Engineer: The target is large ribosomal subunit protein eL30 from the Asgard group, and the binder is a 79-residue minibinder.

Target sequence: MNKIVTLRKQMLEKSNMSYDLNREIQIIARTGRKDYGINRAIKATKLGRAQLVILANNCPEDKRIRIEYYSKLANIPIVIYTGTGYDLGALCGRGHVVSAMSVYDPGDSKIIRLLKKK

Starting design: DAFDELEKKARKAIEEDNVEGLITVFAAFIAKNAEDEAKIQEYADKMMGFLMKIIEAKKEGKSKEEQIELLKELIKELQ

Modelled complex:
């Protein structure tokens, strides 16, 4: 059973307020420590350095599988953003496509707390 | 033994076209059975190579039997 998918579903089911993934990602981009790009995400998960990885919904399958595998080994949660890399890049205030985003410190974002059962 | 259990679980995932399940099986095996960092890296690298072969085999329309043969090769390589 995929822990990340289960936690997200549980959060949505238990709250009257909508979970706003967009807002939390924007807060990470503004206040957190992070990197952008598929290759950096692969490296970050392989070395066990990220607390979270966010993937665009159109991340290429072979790249997504590599990130998912290393993330599973390092016990790093993955969030699948509902939009494309264009949408995720725009959300983060970048002038380019962002297919993957590595989060080292969520800053003021509550995203890690919202992924937990509490 | 541990490798027999690995093969059984991975075979089921392949038959179900469940790549996510395959990743879960591999991660669990490594967590349970790798005795040190060198072994973790060895298993992780070999299993990643296999995952890439499975993705390619599915693209090429290879049968489940052909994919199972790739799995048997992985199991031998890990031992």
């Amino acid at each position: 059973m995929n822990k990340i998918v289960t936690l997200r579903k549980q959060m949505l089911e238990k709250s009257n307020m909508s979970y706003d993934l967009n807002r939390e990602i924007q807060i990470i981009a503004r206040t957190g420590r992070k990197d952008y790009g598929i290759n950096r995400a692969i490296k970050a998960t392989k070395l066990g350095r990220a607390q979270l990885v966010i993937l665009a919904n159109n991340c290429p399958e072979d790249k997504r599988i590599r990130i998912e595998y290393y993330s599973k080994l390092a016990n790093i949660p993955i969030v699948i953003y509902t939009g494309t890399g264009y949408d995720l890049g725009a959300l983060c205030g970048r002038g380019h496509v962002v297919s993957a985003m590595s989060v080292y410190d969520p800053g003021d974002s509550k995203i890690i707390r919202l992924l937990k059962k509490k | 033994d541990a490798f027999d259990e690995l093969e059984k679980k991975a075979r089921k995932a392949i038959e179900e076209d469940n790549v996510e399940g395959l990743i879960t099986v591999f991660a669990a095996f490594i967590a349970k059975n790798a005795e040190d960092e060198a072994k973790i890296q060895e298993y992780a690298d070999k299993m990643m190579g296999f995952l890439m072969k499975i993705i390619e085999a599915k693209k090429e329309g290879k049968s489940k039997e052909e994919q199972i043969e790739l799995l048997k090769e992985l199991i031998k390589e890990l031992q």

How does the starting design sit?

Analyst: Every structure and effect here is predicted, and none comes from a binding measurement. The binder's helices 2 and 3 lie against a helical patch of the target. From helix 2, Val19 meets target Ile65, Ile23 spans target Ile65, Tyr69 and Lys72, and Ala27 touches that lysine. From helix 3, Ala44 and Leu51 rest against target Tyr69, with Ala44 also making a backbone hydrogen bond to it. Binder Met48 covers target Arg66, Tyr69 and Tyr70, Met52 meets target Ile65 and Arg66, and Ile55 leans on target Ile65.

Engineer: Take that as the parent sequence, with all substitutions made in the binder. Which way does binding move with Phe26Pro and Ile30Met?

Analyst: Downward; predicted binding deteriorates. Both sit in helix 2, where Phe26 grazes target Tyr69 and Ile30 grazes target Tyr69 and Leu73. The variant cannot be placed reliably. Proline may disrupt the helix, though its effect is not separated from the methionine's.

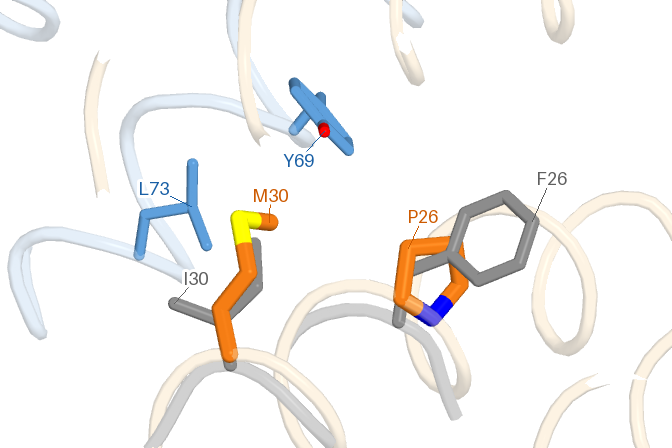
Ile30Met and Phe26Pro near target Tyr69 and Leu73, with old side chains gray, new ones orange and target residues blue. Throughout, dashed lines are the polar contacts of just the one model drawn; some don't hold up in repeat predictions, and the text doesn't count them.

Engineer: Would Phe26Leu with Leu51Phe raise or lower binding relative to the parent sequence?

Analyst: Lower it sharply, the prediction says. Binder Phe26 is only at the edge of target Tyr69, but Leu51 lies against it, and no dependable arrangement emerges after the change. A rigid ring at position 51 may crowd the tyrosine.

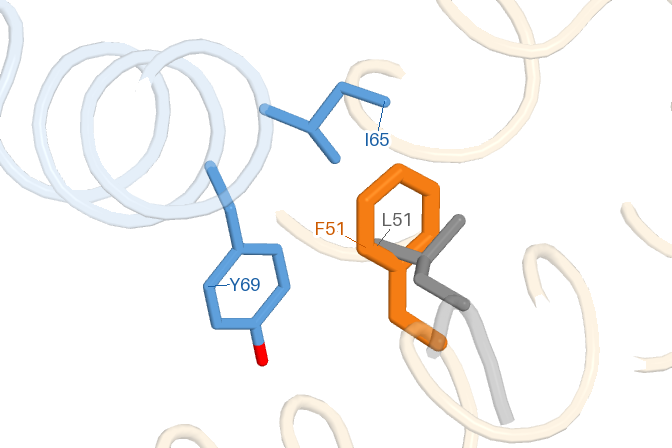
Leu51Phe beside target Ile65 and Tyr69.

Engineer: Is Ile23Phe with Leu51His deleterious?

Analyst: Yes, it is predicted to be severely so. The original binder residues flank target Tyr69 from different helices, and the new contacts are uncertain. Extra bulk at 23 and a polar ring at 51 could each disturb that nonpolar fit.

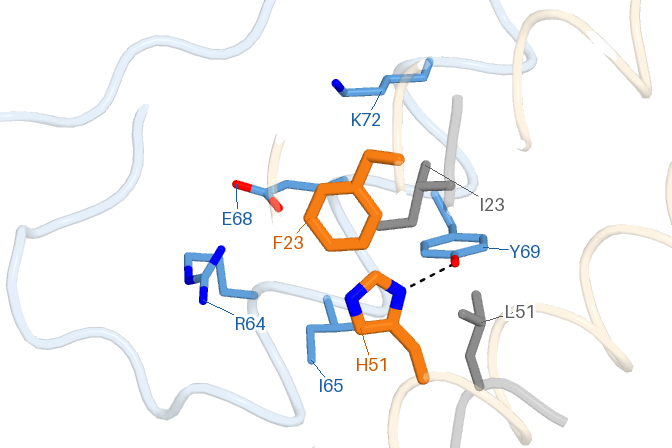
Ile23Phe and Leu51His with target Arg64, Ile65, Glu68, Tyr69 and Lys72.

Engineer: Is binding better after Phe26Leu and Ile55Val, or not?

Analyst: Not better; computed binding is about unchanged, so the parent sequence stays. Binder Leu26 has no lasting target contact, position 55 shifts from target Ile65 to Asp62, and binder Ala44 loses its packing against target Tyr69. Since Phe26Leu is tolerated here, Leu51Phe is the likelier cause of the earlier loss.

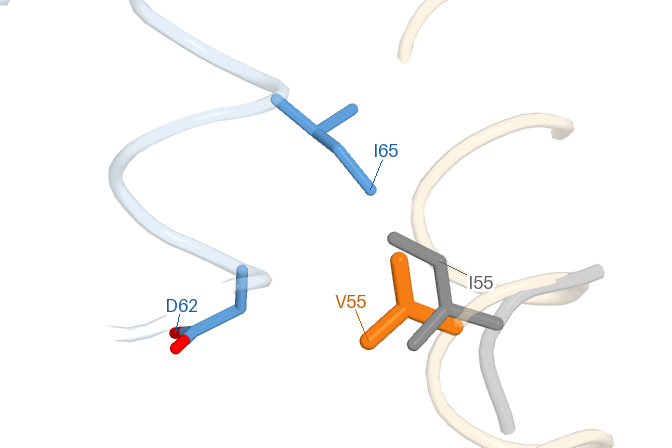
Ile55Val beside target Asp62 and Ile65.

Engineer: Is binding lower or higher after Ala27Val and Ile40Phe?

Analyst: Much higher in the prediction, and this design becomes the parent sequence. Binder Val27 keeps target Lys72 and adds Leu73. In binder helix 3, Phe40 also reaches that leucine, where Ile40 had no consistent partner. Covering this nonpolar side chain from both helices plausibly explains the gain, even though binder Ala44 no longer nestles against target Tyr69. Neither substitution can be credited alone.

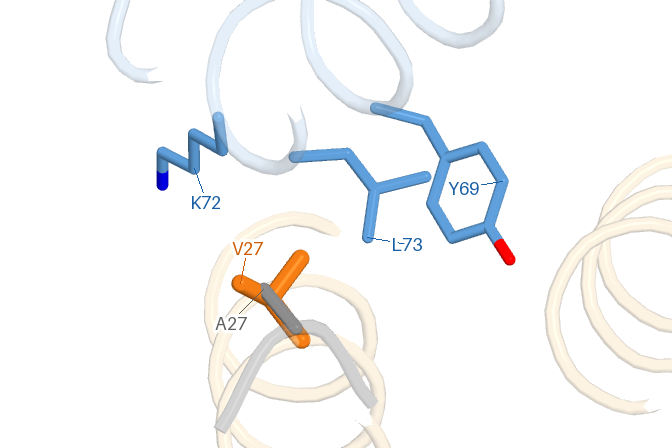
Ala27Val with target Tyr69, Lys72 and Leu73.

Engineer: Does binding survive Leu51Met and Ile55Phe intact?

Analyst: Yes, modelled binding is about the same, and the pair is not kept. Binder Met51 holds target Tyr69 but gives up Ile65, while Phe55 leaves target Ile65 for Glu61 and Asp62. Flexible methionine may fit at 51 where rings do not.

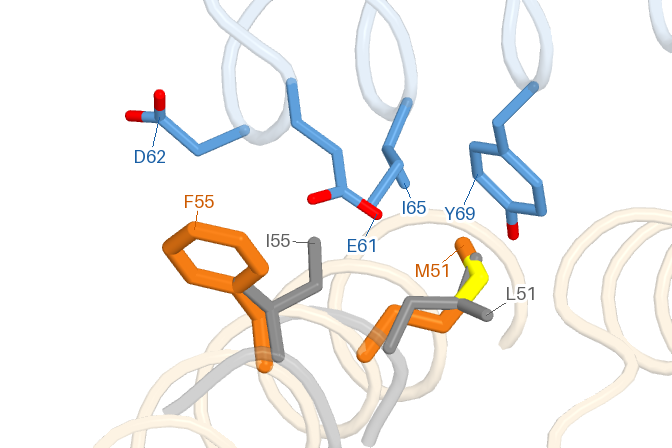
Ile55Phe and Leu51Met with target Glu61, Asp62, Ile65 and Tyr69.

Engineer: In which direction do Val27Ser and Ile30Leu take binding?

Analyst: No real change is predicted, so the parent sequence stands. Binder Ser27 retains target Lys72 and loses Leu73, but Leu30 covers that leucine as Ile30 does. Binder Ile23 also gains target Glu68. Neighbouring residues may compensate for the smaller serine.

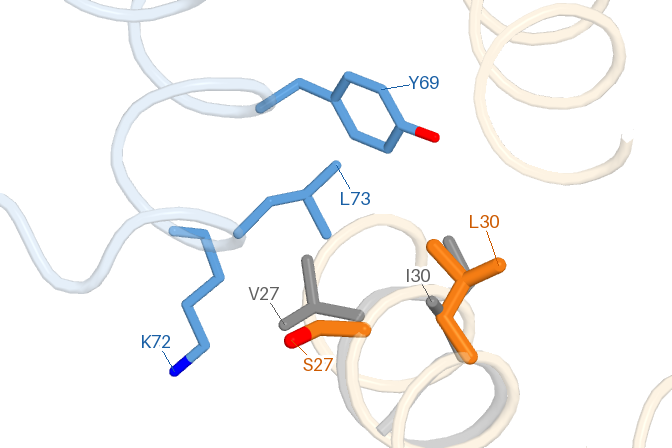
Val27Ser and Ile30Leu near target Tyr69, Lys72 and Leu73.

Engineer: Should Glu20Asp with Met52Glu raise or lower binding?

Analyst: It is expected to lower it greatly. In the parent sequence, Glu20 of helix 2 forms a salt bridge with target Lys72, and Met52 lies over target Ile65 and Arg66. The variant has no trustworthy placement. Aspartate may fall short of the lysine, and glutamate would put a charge against the nonpolar isoleucine.

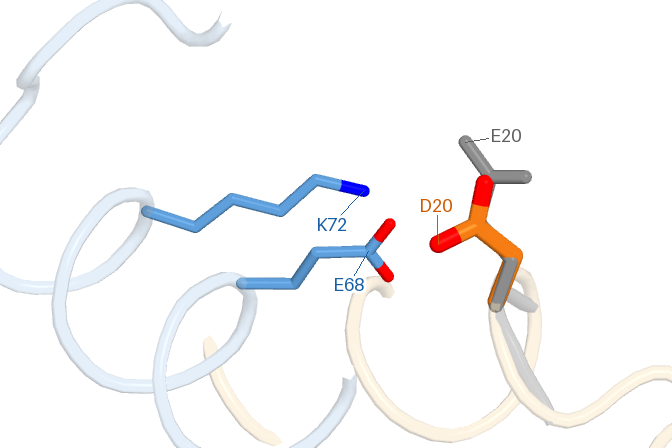
Glu20Asp, overlaid on the parent's pose, near target Glu68 and Lys72.

Engineer: Do Asp1Asn and Ile55Val harm binding?

Analyst: No, the pair is predicted to be advantageous, and it is carried forward. Binder position 1 is in a loop and has no stable target contact before or after. Val55 only brushes target Glu61, Asp62 and Ile65, whereas Ile55 sat against Ile65. These contacts do not explain the gain, and Ile55Val brought none when paired with Phe26Leu.

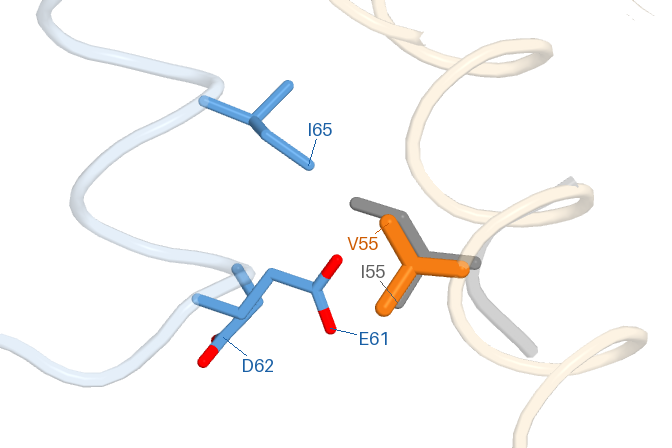
Ile55Val with target Glu61, Asp62 and Ile65.

Engineer: Is binding better with Phe40Gly and Met48Lys?

Analyst: No. It is computed to be far worse, with no convincing bound arrangement. Glycine removes the binder ring that covers target Leu73 and may loosen helix 3. Lysine replaces the methionine spanning target Arg66, Tyr69 and Tyr70, and would bring positive charge near the arginine. Either could be costly.

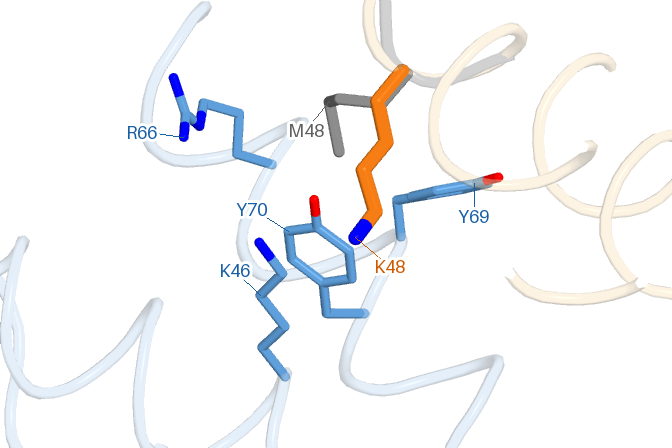
Met48Lys, overlaid on the parent's pose, with target Lys46, Arg66, Tyr69 and Tyr70.

Engineer: After Ile23Val and Met47Tyr, is binding higher or lower?

Analyst: Far lower, as modelled. Binder Val23 still meets target Tyr69, and Tyr47 in helix 3 presses against that ring, which Met47 only skimmed. The contacts offer no clear reason for the drop, though the shorter valine may fill its space less well.

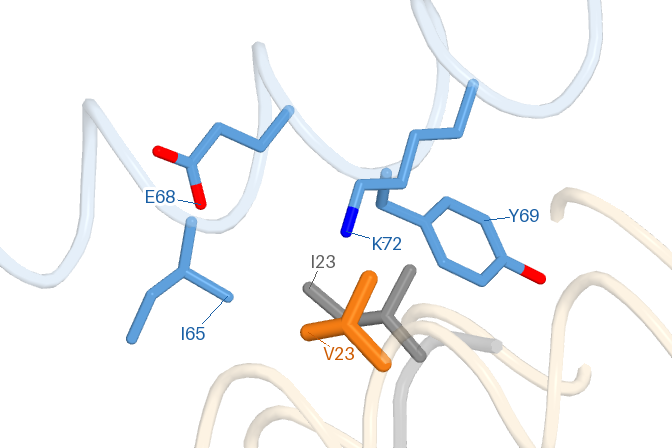
Ile23Val with target Ile65, Glu68, Tyr69 and Lys72.

Engineer: Does binding hold up under Glu20Arg and Val27Leu?

Analyst: No, predicted binding weakens greatly. Binder Glu20 now sits near the like charge of target Glu68. Arg20 forms salt bridges with target Glu61 and Glu68, but approaches the positive Arg64. Binder Leu27 keeps target Lys72 and Leu73 while losing Tyr69. Binder Thr24 also loses its hydrogen bond to target Lys72, Ile30 leaves target Leu73, and Leu51 leaves target Ile65. The new salt bridges apparently cannot offset the disturbed fit.

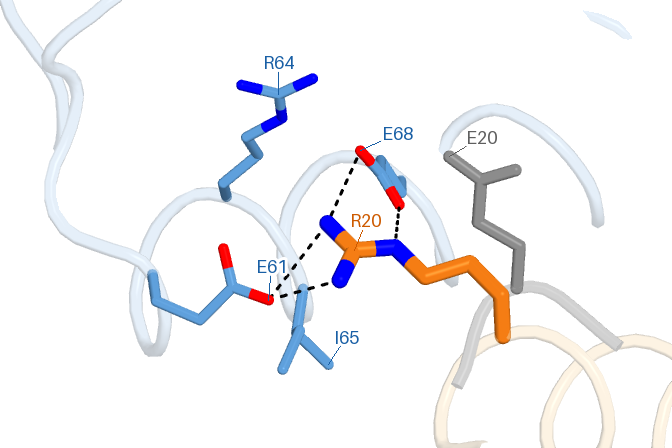
Glu20Arg among target Glu61, Arg64, Ile65 and Glu68.

Engineer: Which way does binding go for Glu20His with Met48Ser?

Analyst: Steeply downward in the prediction, and the binder's position becomes uncertain. Histidine removes the negative charge near target Glu68, but serine is probably too small to replace methionine across target Arg66, Tyr69 and Tyr70. This and the Met48Lys design suggest that binder Met48 matters, although neither isolates it.

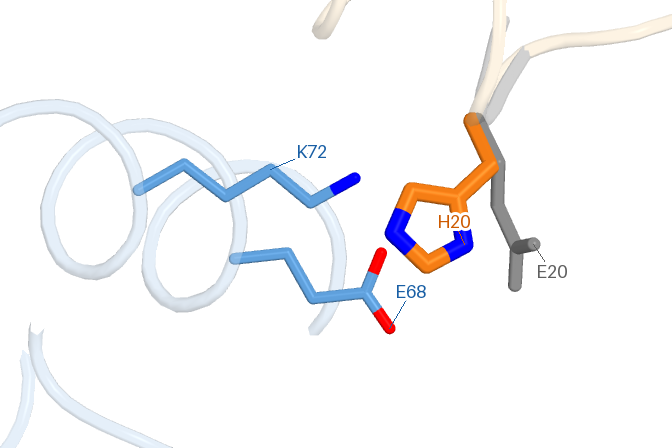
Glu20His, overlaid on the parent's pose, near target Glu68 and Lys72.

Engineer: Are Ile30Lys and Ala44Phe deleterious together?

Analyst: Yes, the computed loss is large. Binder Lys30 still touches target Leu73. Phe44 keeps the backbone hydrogen bond to target Tyr69 and also reaches Leu73, while binder Phe40 loses it. Binder Ile23 gains target Ile65, and binder Asp45 gains a salt bridge to target Lys46 and a hydrogen bond to Tyr70. Competition between the two phenylalanines, or a charge beside the leucine, may outweigh those additions.

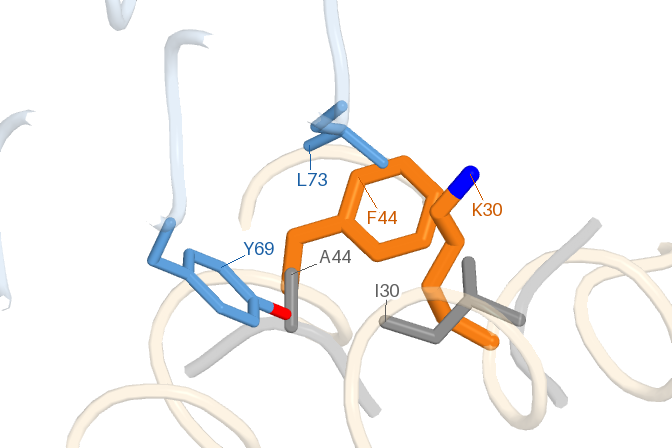
Ala44Phe and Ile30Lys beside target Tyr69 and Leu73.

Engineer: Is binding better after Val27Ala and Met52Leu, or not?

Analyst: Not; it is predicted to be much worse. Binder Val27 lies against target Tyr69, Lys72 and Leu73, whereas alanine just grazes the latter two. Binder Leu52 keeps target Arg66 but loses Asp62 and Ile65. Binder Thr24 loses its hydrogen bond to target Lys72, and Ile30 leaves target Leu73, although Ile23 gains the lysine. Thinner packing at both ends of the patch is a likely cause.

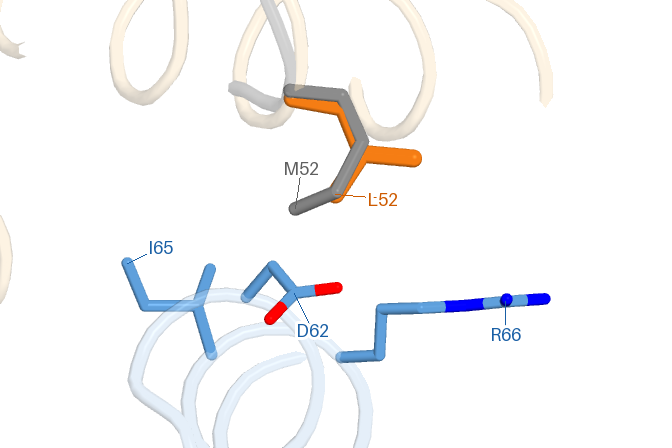
Met52Leu with target Asp62, Ile65 and Arg66.

Engineer: Is binding lower or higher with Ala44Met and Met47Glu?

Analyst: Higher, by prediction, and both substitutions are kept. Binder Met44 trades the backbone hydrogen bond to target Tyr69 for packing across Tyr69, Tyr70 and Leu73. Binder Glu47 lies against target Tyr69 and hydrogen bonds to it, where Met47 made only glancing contact, and binder Ile23 gains target Lys72. Methionine may adapt to this space better than phenylalanine, and a carboxylate suits a tyrosine hydroxyl, but their separate contributions are unknown.

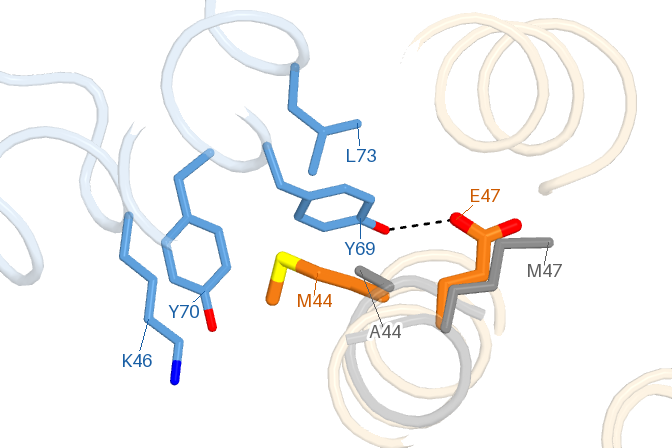
Ala44Met and Met47Glu with target Lys46, Tyr69, Tyr70 and Leu73.

Engineer: Which design ranks highest overall?

Analyst: That one, carrying Asp1Asn, Ala27Val, Ile40Phe, Ala44Met, Met47Glu and Ile55Val. Its predicted binding is far better than the starting design's, and its interface is modelled with confidence.

Final sequence: NAFDELEKKARKAIEEDNVEGLITVFVAFIAKNAEDEAKFQEYMDKEMGFLMKIVEAKKEGKSKEEQIELLKELIKELQ

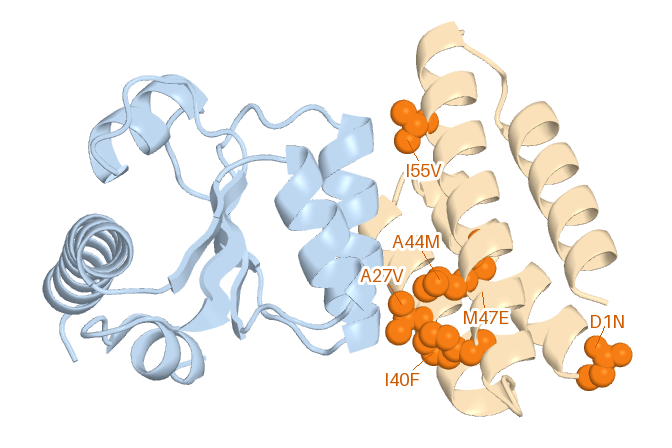
The whole final complex, with the target pale blue, the binder pale orange and side chains that differ from the start as orange spheres.

Engineer: What does this target want from a binder?

Analyst: The predictions favor a close, mostly nonpolar cover over target Ile65, Tyr69, Tyr70 and Leu73, extending onto Arg66 and Lys72. On binder helix 2, that means the branched side chains of Val19, Ile23, Val27 and Ile30. On helix 3, it means Phe40 against target Leu73, flexible methionines at 44, 48 and 52, leucine or methionine at 51, and Glu47 as a hydrogen bond partner for target Tyr69. Binder position 55 accepts nonpolar side chains of several sizes.

The predictions disfavor designs with proline in helix 2, rings at binder positions 23, 44, 47 or 51, charge at 30, 48 or 52, or shorter side chains at 23, 40, 48 or 52. Since the substitutions come in pairs, each of these preferences is an inference. Added salt bridges do not rescue predicted binding in the designs that also lose existing packing on target Leu73.